Scientist: The target is an Aquabacterium glycosyltransferase family 2 protein: DTLFLRNKMDVVRRLFDQRPRLGVVGLKLINPDGSLQYSARRFYSLPDIVARRTALGRLGPLRKLERSHLLVRKWREEPFEADWVMGTGFVVRRQAFEVVGRMDEGYFLYFEEVDLCARMWAHGWRVLAVPEVELVHDHQRASGAGILSVSGKTHLRSMVRFFAKFGVPWLRRPSHHRMAMALARWRQSTQSARLTKPQHGG

The starting minibinder is: QHPLFKDLYGDDDFDYSQEDPEEYLKRHAELAKELIEDIKKAIEKGDYEEAAIQAPQLAFVIMFILFKVLGTKLIEFLNQ

Modelled complex:
């Protein structure tokens, strides 16, 4: 459900050539009615979650925090860095994709691109949003698949997996360094569990 | 209001804080009920790893319910 509104993919190629550490480029997504989708985001903190999911988002500090999570003020003409970008229309450097371990198949739906971008930053690869290339994306069709209860559990399960790997961000958005350290601990824990099965007297 | 369920990494401008509290709580109560049943079934099968994966999901749903209720009550109090 995408269509190029402004196809400047040569700009993307040039950016990859100019920036050896660039791992992912996200494109500007436009709703069918012409409005902007905020396709480039910060990683969540718990206050971000509360602001988006509850009535507390009506309080000014939490509303301001939510708007900064969505990088609302960054969408101009110049490329800008984001913690992650939506998977629709993003472009990935093949070398970086292989180095970070490709897609995590443990996600059924949602969070796949968030996890990939988190691993990019953890391995020193950068993530960039590029407003010069515009795609029309019908966001509502993807969301309207019709199994809301199942979709909710799927989102929660994916979110739990993500936080298990990268840490629970209690008060502040996690730094890329903290996420890299959490991922390393998660990998060691998972590897140890496979090699030395728990010896619980159950 | 958006007509579809939005996740934490969902639509840009969706703002759950404006959703009708009764509908919000009904949706999340149903989700909590489903998770409780899923956890019960996992424990009955002896699948404790699955139960451990499901328990944090329920904890988040309970957190959403709690903060929606508290937020609504706080706003009502402030309007007195």

Colleague: Nothing here is measured; all structures and binding outcomes are computed predictions.

Scientist: What is the expected outcome of the first trial, H2S?

Colleague: Likely comparable to the start, which remains the baseline. Neither side chain at this binder loop position holds the target steadily.

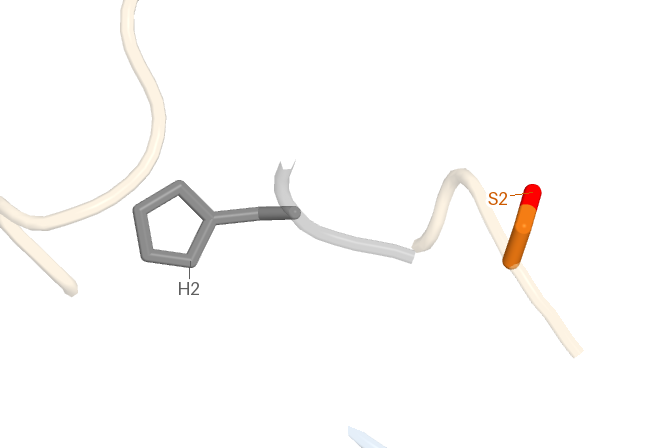
H2S is shown with the old side chain gray and the new orange; target residues, blue elsewhere, are too distant to appear. These views use one predicted model apiece and draw its polar contacts as dashes; the discussion ignores those that don't recur across predictions.

Scientist: Does F14Q weaken or strengthen the grip?

Colleague: Neither, in the prediction, so it is dropped. Both loop residues only graze target Arg52, with glutamine also brushing Gln140.

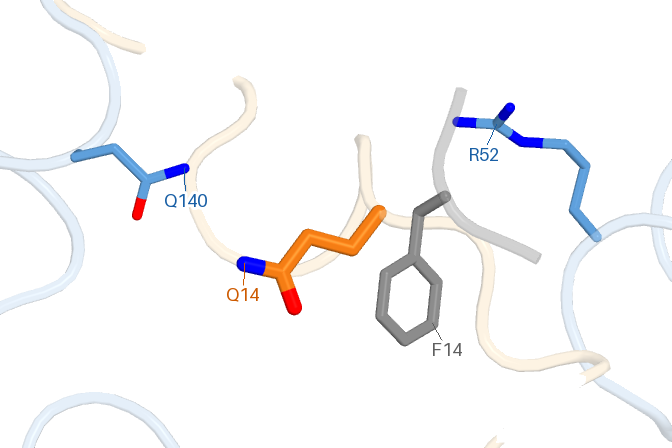
F14Q is shown with target Arg52 and Gln140.

Scientist: What effect should K68Q have?

Colleague: It is expected to enhance binding and joins the baseline. In the binder's second helix, Lys68 rests against target Thr54 and Ala55; glutamine stays against Ala55 and hydrogen-bonds to its backbone. A neutral amide may also suit this arginine-rich stretch better.

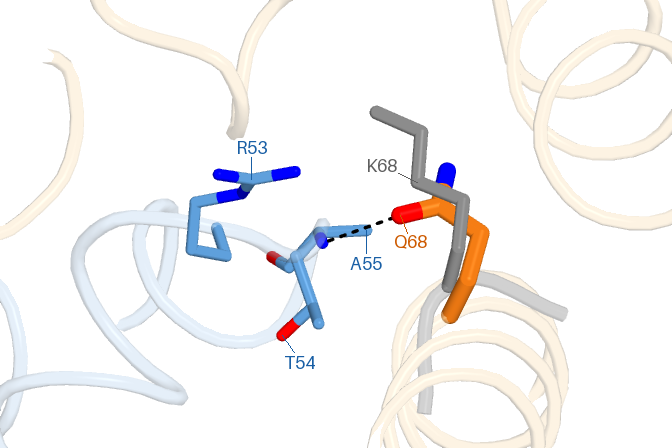
K68Q is shown with target Arg53, Thr54 and Ala55.

Scientist: How does Q1I+F5L+P21A+Q57L change binding?

Colleague: It erodes predicted binding and is dropped. The binder's first residue loses its hydrogen bond to target His137, and the pose moves. Helical Leu57 adds contact with target Val160, but no mutation's share can be separated.

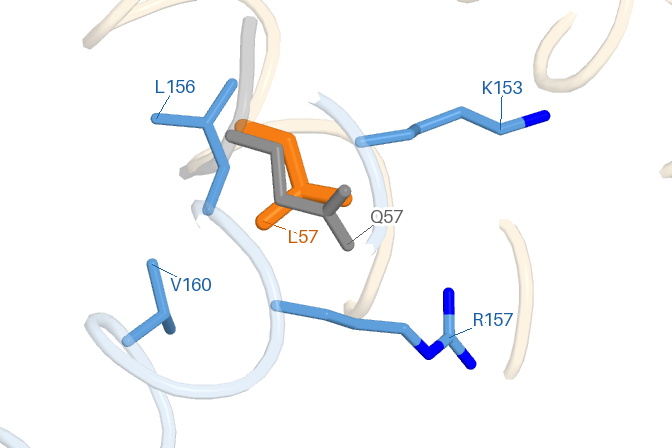
Q57L is shown with target Leu156, Arg157 and Val160.

Scientist: Would S17E bind more weakly or more strongly?

Colleague: Probably neither; the prediction is roughly equal, so the baseline stays. Binder loop residue Ser17 touches target Gly57, while glutamate finds no steady partner.

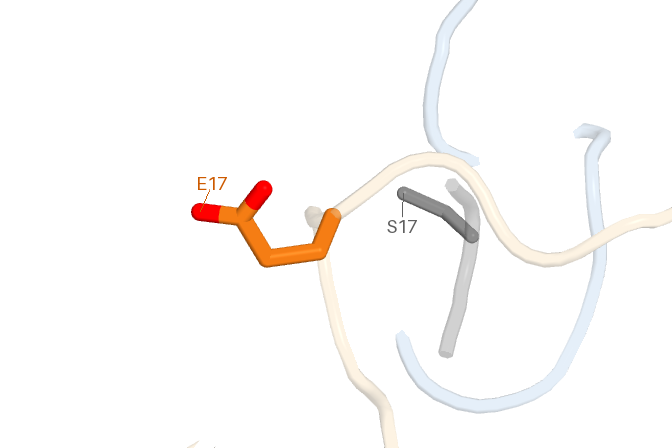
S17E is shown with no target residue near enough to draw.

Scientist: Would I53W+G71F make the binder worse or better?

Colleague: Neither, as modelled, so neither is kept. On the second helix, Trp53 trades target Arg157 for Val160, Arg161 and Ala164, while Phe71 covers target Ala55, Leu56, Arg58 and Leu59. Contacts lost by binder Leu8 and Tyr9 may offset that packing.

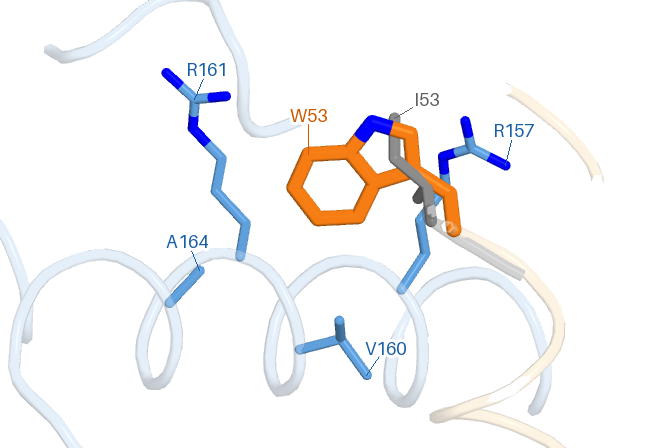
I53W is shown with target Arg157, Val160, Arg161 and Ala164.

Scientist: What is expected of L4Y+S17A+I53A+L74I?

Colleague: Likely comparable to the baseline, which stands. On the second helix, the shorter Ala53 gives up target Arg157, while Ile74 settles against target Leu59, possibly an even trade.

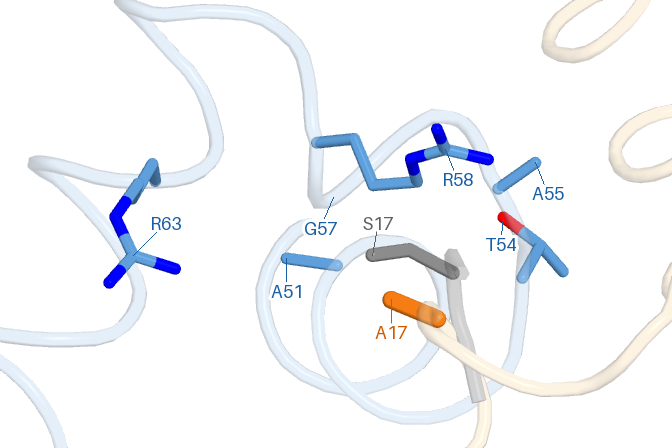
S17A is shown with target Thr54, Ala55, Gly57 and Arg58.

Scientist: Does K6Q+D7L+Y9N+D11N loosen or tighten the grip?

Colleague: The predicted grip is essentially unchanged, and the baseline stays. The binder's strand relocates: Leu7 pairs backbones with target Gly89 and Phe90, and nearby Asn9 with target Gly87. Losing Tyr9's aromatic packing on target Tyr44, Trp84 and Phe111 may cancel that gain.

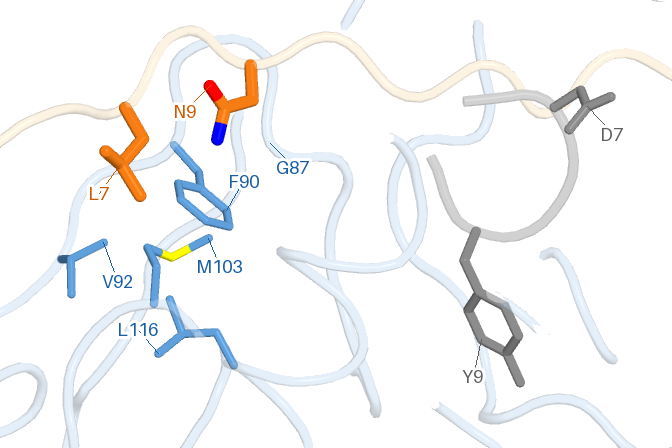
Y9N and D7L are shown with target Gly87, Phe90 and Val92.

Scientist: What effect should D11I+D12Q+E34L+E49D have?

Colleague: Essentially none is expected, so it is dropped. Both loop positions remain loosely engaged. In the helices, Leu34 forfeits a salt bridge to target Lys153, while Asp49 preserves one to target Lys197.

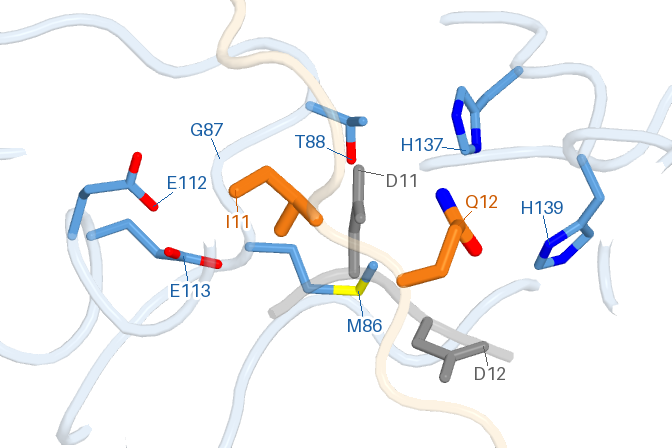
D12Q and D11I are shown with target Met86, Glu113 and His139.

Scientist: How does K6R+L31I change binding?

Colleague: It leaves predicted binding, and the baseline, as is. On the strand, Lys6's contact with target Tyr110 gives way to arginine skimming target Gly87 and Met103. In the first helix, Ile31 loosens contact with target Lys153.

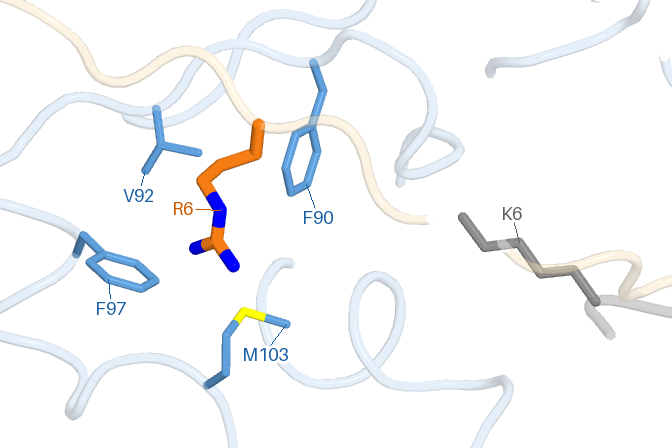
K6R is shown with target Phe90, Val92, Phe97 and Met103.

Scientist: Would F60R be weaker or stronger?

Colleague: Far weaker, the prediction says, so it is dropped. Phe60, on the second helix, nestles among target Leu46, Met159, Val160 and Phe163. Arginine abandons them and the pose changes, probably because this greasy patch cannot accommodate a charge.

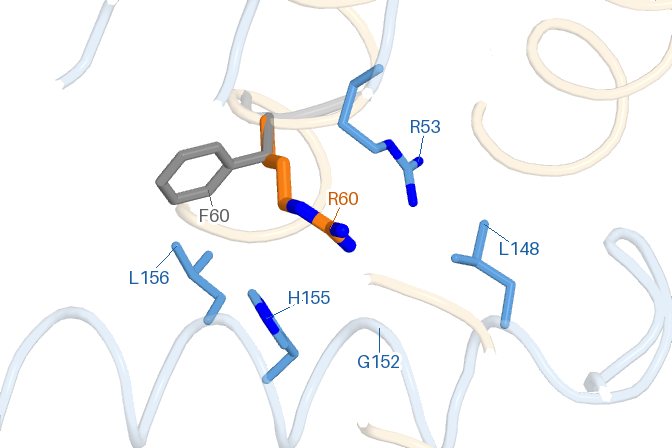
F60R is shown with target Leu148, His155 and Leu156.

Scientist: Would K6F+D13N be worse or better?

Colleague: Better, as modelled, and both join the baseline. Binder position 6 leaves target Tyr110, pairs backbones with target Gly89 and Phe90, and sets its ring among Phe90, Val92, Phe97 and Met103, plausibly anchoring the strand hydrophobically. In the loop, where Asp13 has no steady partner, Asn13 hydrogen-bonds to target Arg41. This trial alone cannot divide the credit.

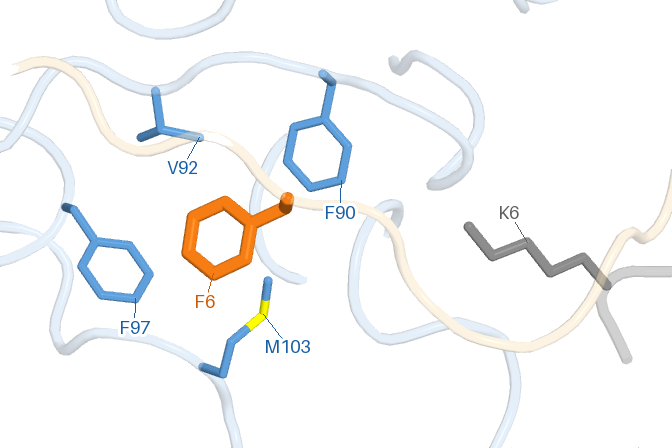
K6F is shown with target Phe90, Val92, Phe97 and Met103.

Scientist: What is expected of P3E+L4A+F6K+F67Y?

Colleague: Likely impaired relative to the baseline, which stands. Binder position 3 loses target Phe16 and Val91, and positions 4 and 6 lose backbone pairing and packing. Helical Tyr67 keeps phenylalanine's contacts, so the disrupted strand seems the likelier cause.

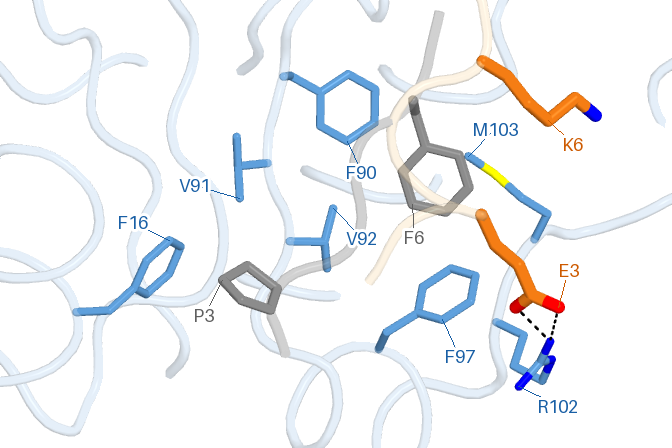
F6K and P3E are shown with target Phe16, Phe90, Val91 and Phe97.

Scientist: Does D15M+I75Q weaken or strengthen the grip?

Colleague: It weakens the predicted grip and is dropped. Met15 removes a loop charge near the like-charged target Glu66, while helical Gln75 swaps packing on target Ala55 for a hydrogen bond to its backbone. Binder Asn13 also loses target Arg41 and Met86; the losses may outweigh the relief.

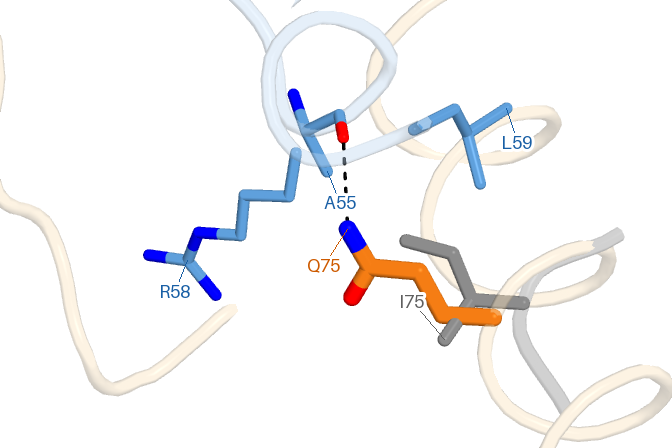
I75Q is shown with target Ala55, Arg58 and Leu59.

Scientist: What effect should S17Y+G71M have?

Colleague: It is expected to diminish binding, so the baseline stays. Tyr17 leaves target Gly57 and pairs backbones with target Arg52, while Met71 lies against target Ala55, Leu56 and Leu59. Those gains don't explain the decline, though binder Asn13 again loses its partners.

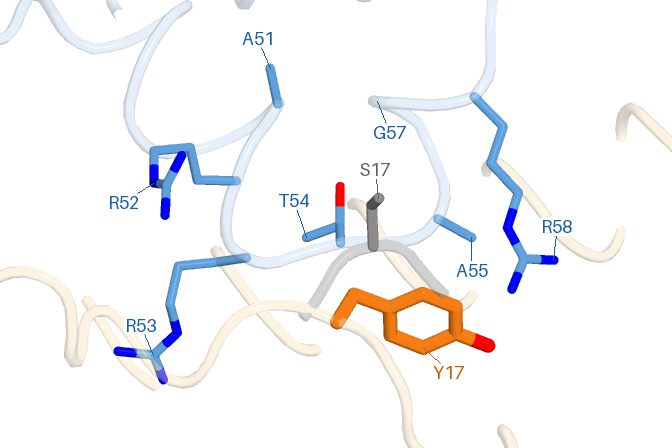
S17Y is shown with target Arg52, Thr54, Ala55 and Gly57.

Scientist: How does F14Y+Y16F+Q57M+L78E change binding?

Colleague: It boosts predicted binding, and all four join the baseline. In the loop, Tyr14 reaches target Ile147, and Phe16 retains contacts with target Arg52 and Arg53. Flexible Met57 adds target Lys153 to Leu156 and Arg157, perhaps suiting their hydrocarbon stems. Position 78 still only grazes target Leu59. No single mutation can be credited.

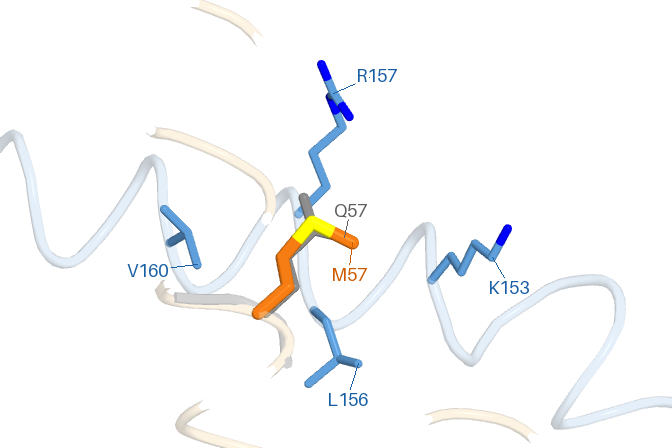
Q57M is shown with target Lys153, Leu156 and Arg157.

Scientist: Would N13D be weaker or stronger?

Colleague: Roughly equal in the prediction, so Asn13 stays. Aspartate exchanges hydrogen bonds to target Gln37 and Arg41 for salt bridges to Arg41 and Arg52. This neutral reversal suggests that binder Phe6 supplies most of the K6F+D13N gain.

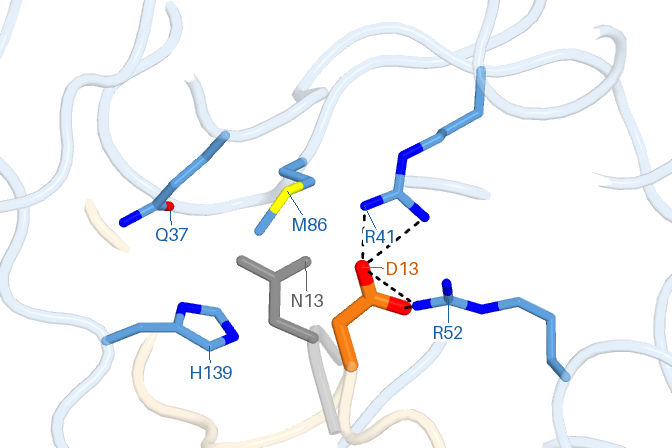
N13D is shown with target Gln37, Arg41 and Arg52.

Scientist: Would E50L+F60H be worse or better?

Colleague: Worse, as modelled, and it is dropped. On the second helix, Leu50 loses the salt bridge to target Arg157. The smaller, more polar His60 keeps target Met159 but releases Val160 and Phe163. Either loss could matter.

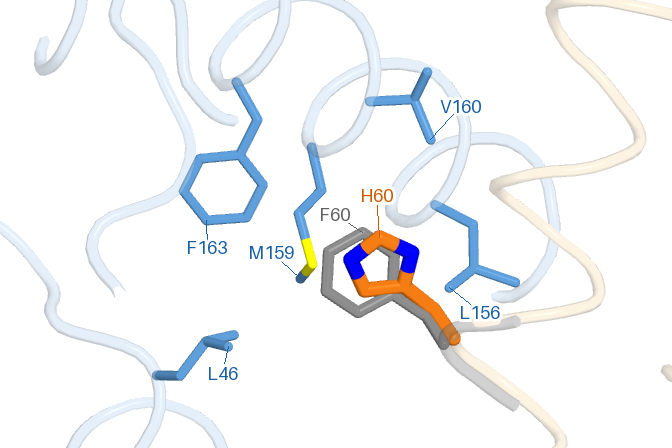
F60H is shown with target Met159, Val160 and Phe163.

Scientist: Which design is best overall?

Colleague: The one carrying K6F+D13N+F14Y+Y16F+Q57M+K68Q+L78E, predicted to bind far better than the start, with a confidently modelled interface: QHPLFFDLYGDDNYDFSQEDPEEYLKRHAELAKELIEDIKKAIEKGDYEEAAIQAPMLAFVIMFILFQVLGTKLIEFENQ

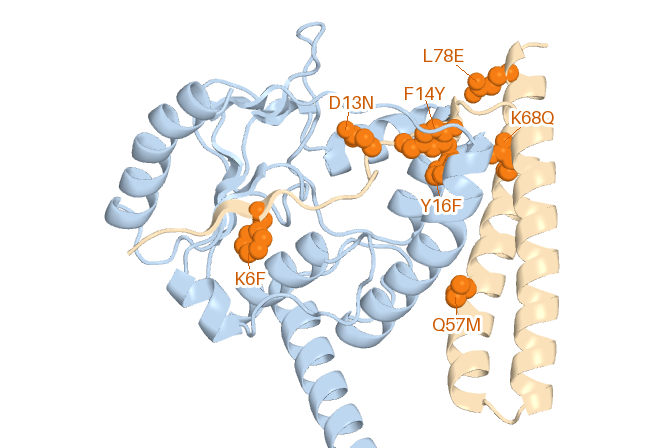
The final complex shows the target pale blue, the binder pale orange and the changed side chains as orange spheres.

Scientist: What does this target want from a binder?

Colleague: The predictions favor two hydrophobic anchors. One is a strand paired with target Gly89, Phe90 and Val92, carrying nonpolar Leu4 and aromatic Phe6 after Pro3. The other is helical Phe60 against target Met159, Val160 and Phe163, with binder Phe64, Phe67 and Ile75 extending the packing along target residues 49 to 59.

Around these, they favor a neutral amide at binder position 68 for target Ala55's backbone. Binder acids at 34, 38 and 50 face target Lys153 and Arg157, though Glu34 appears replaceable. The predictions argue against charged or polar residues at 60, against stripping the strand's nonpolar side chains, and against assuming that extra bulk at 53 or 71 improves binding.